Student: How does a nanobody grip a site where greasy side chains lie among charged groups and backbone atoms that need hydrogen bonds? That is the problem posed by this SnoaL-like domain-containing protein from Actinomycetes.

The target is: MTEKDMKALVERMYAAAMAGDVDAVDEIFAPGFYSHPMGTTGVEAVKNAWREILARYPELRVEADQMVAEGDTVAVRASVYPRPGADGEPAALLEMMRVEDGRIAELWAASNVSLR

The starting nanobody is: EVQLLESGGGLVQPGGSLRLSCAASGFPLGGYDMSWVRQAPGKGPEWVSGIIAMWALAYYARSVKGRFTISRDNSKNTLYLQMNSLRAEDTAVYYCARGGVYPDEDDDDFDYDYRGQGTLVTVSS

Here is the predicted structure of the unmutated complex.
């Protein structure tokens, strides 16, 4: 899988998440997907999370500002809207995803980092 | 059955620190959005902080931002609130909740499905 193909997969993942396209989860994520932030294995937690985005946070939006790829890994600097907290400041998200057999197999995340 | 048990409250002087814990049972805490809500005597509930499960993305009310830190330990199934630089106006009963991350600046409705019994924090000299 080329670096372009891996970046397109990650862009597809963000678009599908924001659309709540739960049916796409099995095409985007590996069956054994592990989420470090959630501490979960498998795709059922992802499907639940995407349903909850639409149900509870319909204005929540994630924009991939920059992606870099090396080997089997894609790293993303992203912006989360609407702004969190009472004063509406932007939230920053850093994600790293390992790709295996054309699907996202593992994910790390850090959030609320200062991006200057 | 879902249960949330808060602890760590107490009496503290202004400028002091406390760490609240919320032990969750009946569900994997890391797979759910979680929040802290507080209620001062004679006042309505006030959202304090929330964390989105999928990204561990933390949000804070303006009144506590920079002083409070929400976190979780999925291996212990526990949510935390580290409270620093405490002020008299932070005096309240603090509740952890499943759900209730603050999604919209124009919506003052806290949509959570479970809440604990609360732990009292008193900030007084």
């Amino acid at each position: 899988m080329t670096e372009k193909d891996m970046k397109a997969l990650v862009e597809r993942m963000y678009a599908a998440a924001m659309a709540g396209d739960v049916d796409a989860v099995d095409e985007i994520f590996a069956p054994g997907f592990y989420s470090h932030p959630m501490g979960t294995t498998g795709v059922e937690a992802v499907k639940n999370a995407w349903r909850e985005i639409l149900a509870r946070y319909p204005e929540l939006r994630v924009e991939a500002d920059q992606m870099v790829a090396e080997g089997d890994t894609v790293a993303v600097r992203a912006s989360v809207y609407p702004r969190p907290g009472a004063d509406g400041e932007p939230a920053a998200l850093l994600e790293m995803m390992r790709v295996e057999d054309g699907r996202i197999a593992e994910l790390w995340a850090a959030s609320n980092v200062s991006l200057r | 059955e879902v249960q949330l048990l808060e602890s760590g409250g107490g009496l503290v002087q202004p400028g002091g620190s406390l760490r609240l814990s919320c032990a969750a049972s009946g569900f994997p805490l890391g797979g759910y959005d979680m929040s802290w809500v507080r209620q001062a005597p004679g006042k309505g509930p006030e959202w304090v902080s929330g964390i989105i499960a999928m990204w561990a993305l933390a949000y804070y009310a303006r009144s506590v931002k920079g002083r409070f830190t929400i976190s979780r330990d999925n291996s212990k199934n526990t949510l935390y609130l580290q409270m620093n630089s405490l002020r008299a106006e932070d005096t309240a009963v603090y509740y952890c909740a499943r759900g209730g991350v603050y999604p919209d600046e124009d919506d003052d409705d806290f949509d959570y499905d479970y809440r604990g019994q609360g732990t009292l924090v008193t900030v007084s000299s």

Tutor: The structures here are computed, so every effect on binding is a prediction rather than a measurement. Numbering runs sequentially along each chain, without an antibody scheme. Each trial modifies the best design so far, called the template.

Student: In the binder's CDR1, G31 only grazes target M38 and N48. What does G31A do?

Tutor: Predicted affinity is higher, and A31 enters the template. It lightly touches target M38, T40 and A45, while binder M54 and Y59 gain packing against target I53 and P82, respectively. The methyl may help by subtly reseating the binder.

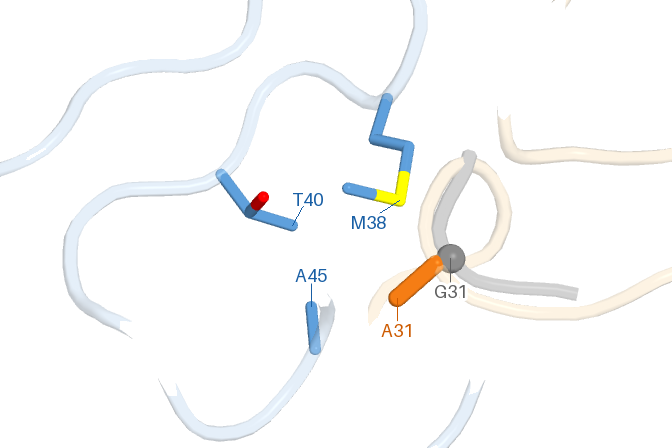
G31A, with the old residue gray, the new one orange, and target M38, T40 and A45 blue. In every panel, a dashed line is a polar contact in that particular model; only those that persist from model to model count as bonds in the text.

Student: In CDR3, Y102 lies against target Y57, P82 and R83, with a backbone hydrogen bond to R83. What about Y102L?

Tutor: It scores level with the template, which stays. Leucine keeps only the target Y57 contact, suggesting that the others add little.

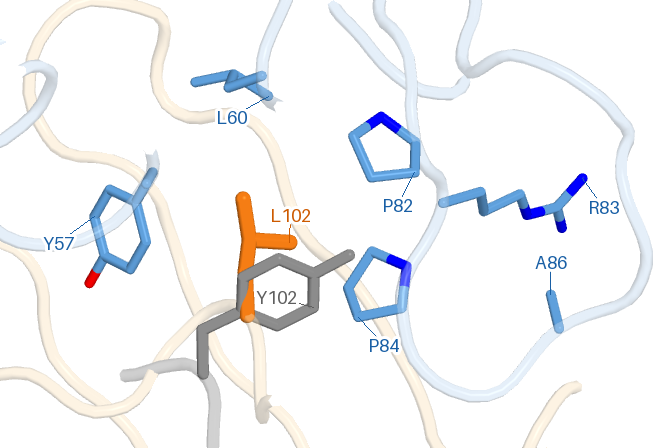
Y102L beside target Y57, P82 and R83.

Student: G30 in CDR1 brushes target M38. How does G30V fare?

Tutor: It is predicted to bind far worse. Valine packs against M38, but binder framework residue N74 loses its hydrogen bond to the target P37 backbone. A branched side chain may disturb a loop shape that glycine allows.

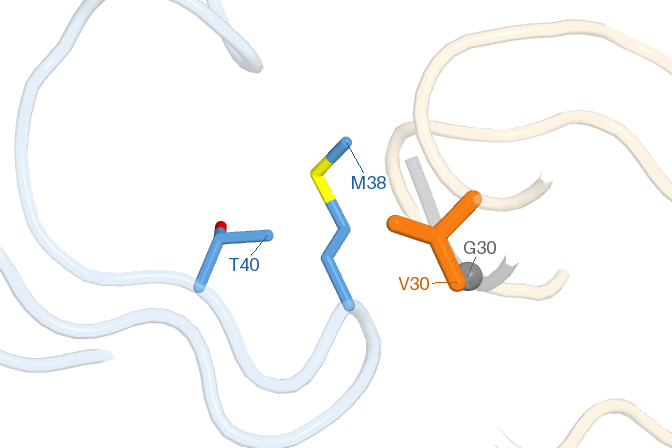
G30V near target M38 and T40.

Student: In CDR2, W55 contacts target L60, V62 and L93, with a backbone hydrogen bond to S111. Binder Y59 rests on target P82, and CDR3's G100 skims target R56. What happens with W55N/Y59W/G100E?

Tutor: The combination scores below the template. N55 retains only target L93, W59 meets target V80, and E100 hardly reaches target R56 and Y57. Losing the large ring at 55 is a plausible cost, though this trial cannot separate the mutations.

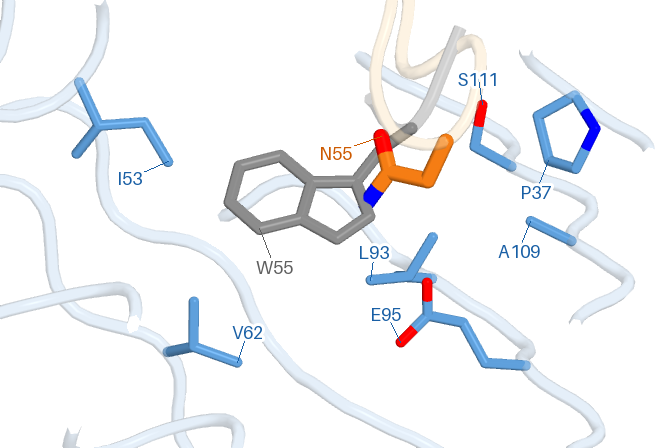
W55N amid target V62, L93, E95 and S111.

Student: CDR3's P103 makes only glancing contact with target R83. And P103L?

Tutor: That is predicted to boost binding and is carried forward. Leucine settles against target Y57, L60 and P82, while binder Y102 leaves Y57. The longer, flexible hydrocarbon probably covers a nonpolar patch that proline misses.

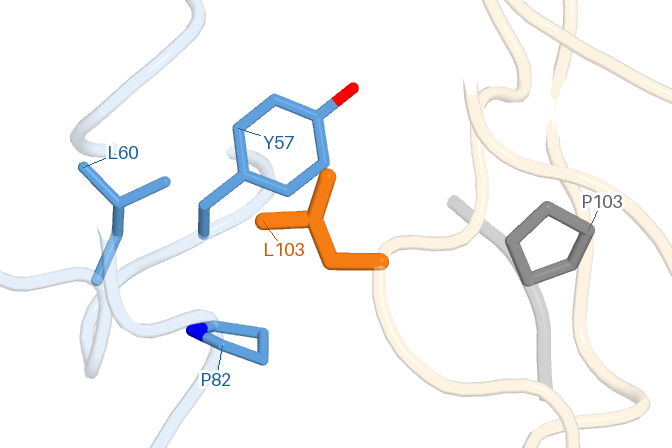
P103L with target Y57, L60 and P82, the old binder overlaid on the new pose.

Student: Nearby, binder V101 makes a backbone hydrogen bond to target Y57. What follows from V101G?

Tutor: Predicted affinity is essentially unchanged, so valine stays. Glycine merely grazes target R56 and Y57, but binder G100 gains a backbone hydrogen bond to R56. Gains and losses around the interface may cancel.

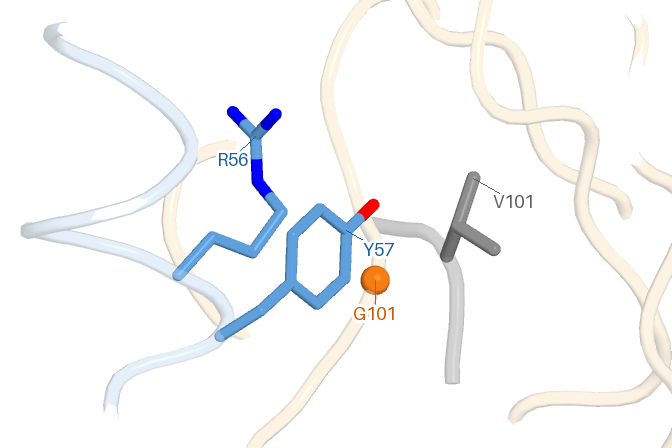
V101G beside target R56 and Y57.

Student: Binder W55 still sits against target L60, V62 and L93, its backbone bonded to S111. What does W55A do?

Tutor: Predicted affinity is far lower. Alanine keeps only the L93 contact. This mutation isolates the tryptophan, whose broad ring apparently fills a hydrophobic space that a methyl cannot.

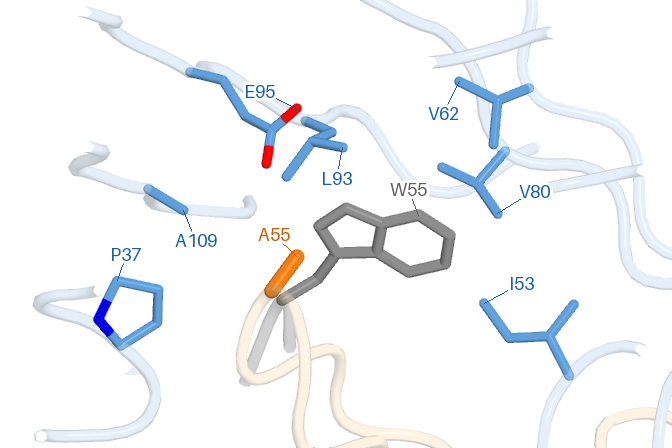
W55A among target V62, V80, L93 and E95.

Student: Binder L57, also in CDR2, touches target V80, A91 and S111. How about L57F?

Tutor: The design is less likely to bind, by the model. Phenylalanine keeps target V80 and S111, loses A91, and adds L60, V62 and L93. Binder W55 already uses those added residues, so the rings may crowd each other. More contacts need not mean a better fit.

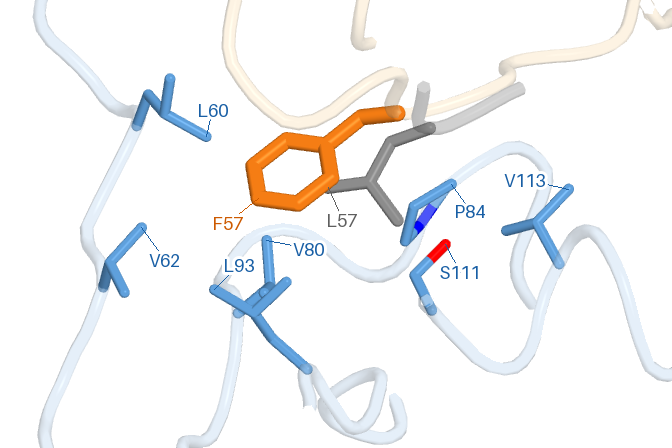
L57F with target L60, V62, V80, L93 and S111.

Student: CDR2's A58 and CDR3's Y102 now lack stable contacts, while binder D104 forms a salt bridge with target R83. What comes of A58T/Y102L/D104S?

Tutor: It scores above the template and replaces it. T58 hydrogen-bonds to target N112 through both backbone and side chain, while L102 and S104 have no lasting partners. The new bonds may outweigh the lost salt bridge, but no single mutation can take the credit.

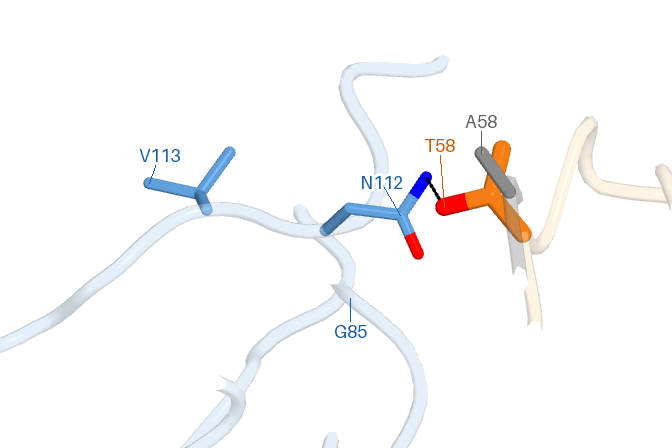
A58T near target G85, N112 and V113.

Student: Binder L103 now nestles against target Y57, E59, L60 and P82. What does the reversal L103P show?

Tutor: It is predicted to diminish binding. Proline holds none of those contacts, and a new salt bridge from binder K65 to target D87 apparently cannot compensate. That supports a role for leucine's packing.

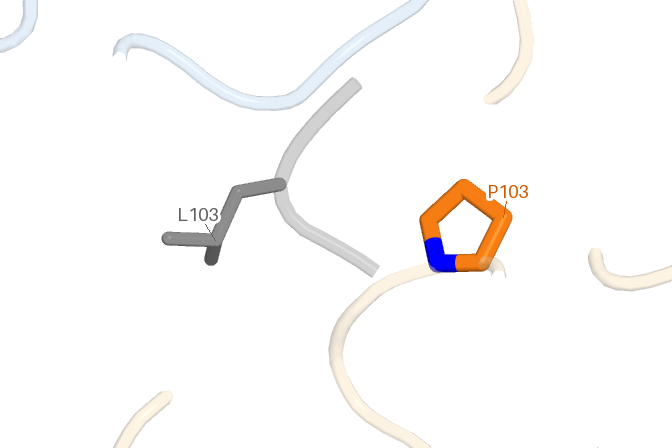
L103P, with the old binder overlaid on the new pose.

Student: I52 in CDR2 leans on target Y57. What about I52V?

Tutor: The two designs score about alike, and the template keeps isoleucine. Valine still reaches Y57, so the extra carbon seems dispensable.

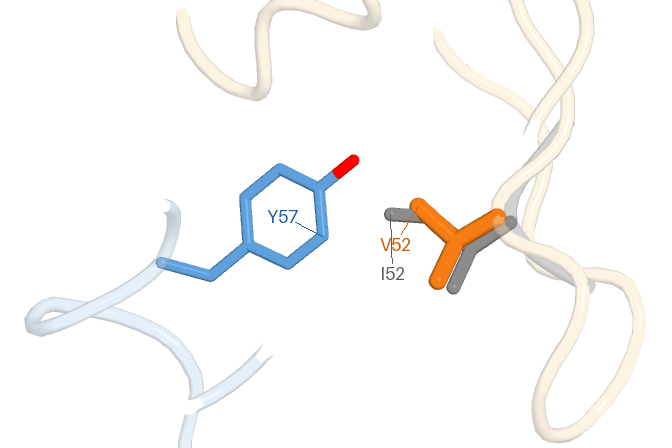
I52V beside target Y57.

Student: Binder T58 bonds to target N112, binder L103 covers the patch around target Y57, and CDR3's D111 brushes target R56. How does T58A/L103G/D111Y fare?

Tutor: It scores far below the template. A58 only skims target S111 and N112, and G103 only skims target R83 and P84. Y111 packs against target R56 and hydrogen-bonds to Y57, but that probably cannot repay the combined losses in CDR2 and CDR3.

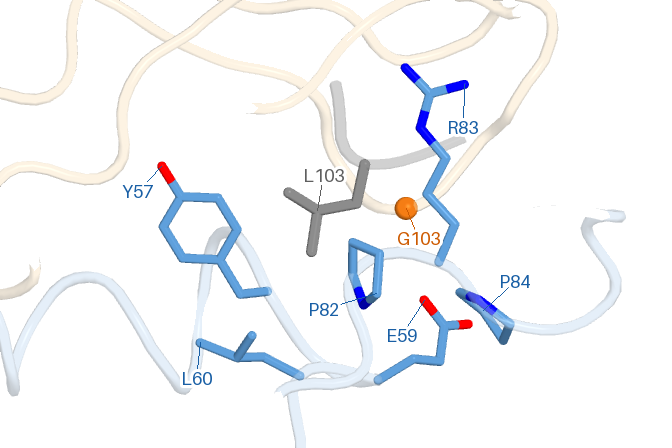
L103G with target Y57, E59, L60, P82, R83 and P84.

Student: CDR2's M54 rests on A49 and W50 in a target helix. What does M54Y change?

Tutor: Predicted binding holds steady, and methionine stays. Tyrosine keeps both contacts, adds target M38, V46 and I53, and hydrogen-bonds to W50. The contacts do not explain why this brings no gain.

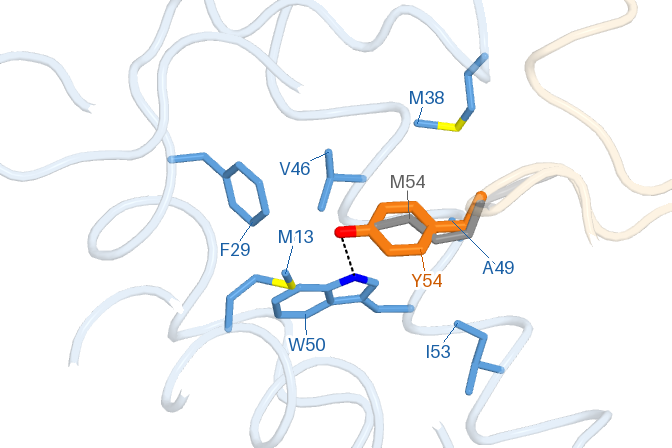
M54Y among target M38, V46, A49, W50 and I53.

Student: Binder T58 and L103 still engage target N112 and the Y57 patch, while CDR3's E105 has no stable partner. What happens with T58V/L103E/E105D?

Tutor: Predicted affinity is lower. V58 keeps the backbone bond to N112 and swaps the hydroxyl's bond for packing, while E103 and D105 make no persistent contact. A carboxylate probably suits the largely nonpolar patch poorly, although the other mutations may contribute.

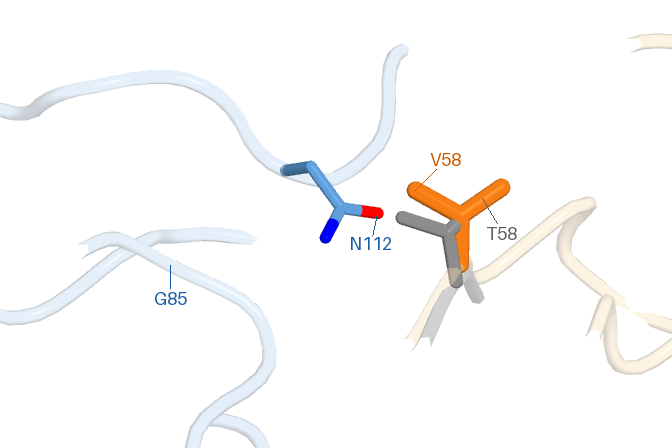
T58V near target G85 and N112.

Student: CDR2's A56 has a backbone hydrogen bond to target N112. Binder V101 now just grazes target Y57, and L103 occupies its patch. What about A56N/V101F/L103Y?

Tutor: This design is predicted to bind worse. N56 makes backbone bonds to target S111 and N112, but F101 scarcely reaches target R56 and Y57, and Y103 only brushes target G85. The vacated patch is again a likely cause, though it is not isolated here.

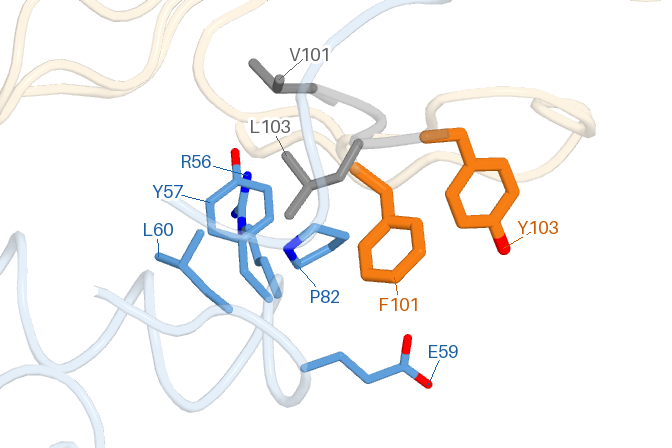
L103Y and V101F with target R56, Y57, E59, L60 and P82.

Student: Binder T58 bonds to target N112 through both backbone and hydroxyl. What does T58L do?

Tutor: Predicted affinity is about the same, so threonine stays. Leucine keeps the backbone bond and lies against N112. The hydroxyl therefore seems replaceable, perhaps because packing makes up for it.

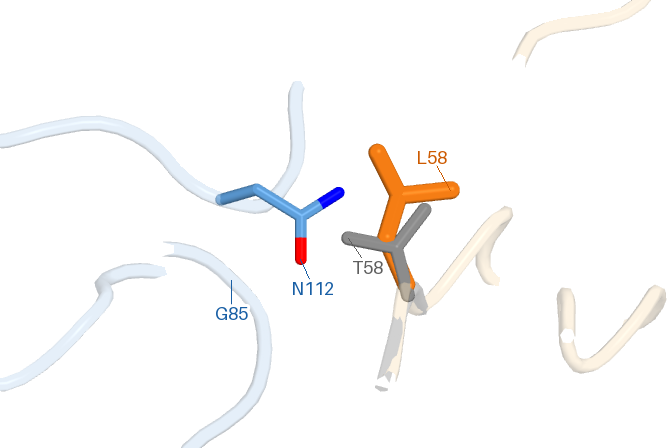
T58L beside target G85 and N112.

Student: Which design is best overall?

Tutor: The template carrying G31A/A58T/Y102L/P103L/D104S, which is predicted to bind far better than the start and has a confidently modelled interface.

Its sequence is: EVQLLESGGGLVQPGGSLRLSCAASGFPLGAYDMSWVRQAPGKGPEWVSGIIAMWALTYYARSVKGRFTISRDNSKNTLYLQMNSLRAEDTAVYYCARGGVLLSEDDDDFDYDYRGQGTLVTVSS

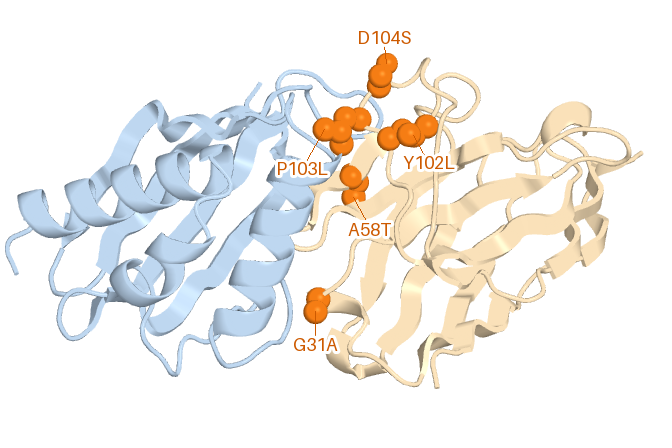
The final complex, with the target pale blue, the binder pale orange, and side chains that differ from the start as orange spheres.

Student: What does this target want from a binder?

Tutor: The predictions favor two hydrophobic anchors. One is tryptophan at binder 55, which in the final model lies among target Y14, M18, V62 and L93 and hydrogen-bonds to E95. The other is leucine at binder 103, against target Y57, E59, L60 and P82.

Around these, they favor alanine at binder 31, leucine at 57, and a residue at 58 that holds the backbone bond to target N112, as threonine and leucine both do. Binder positions 52, 54, 101 and 102 tolerate the single mutations tried.

They argue against valine in place of binder G30, shrinking W55, or enlarging L57 to phenylalanine. Every design that gives up L103 is also predicted to bind worse, though only proline is tested there alone.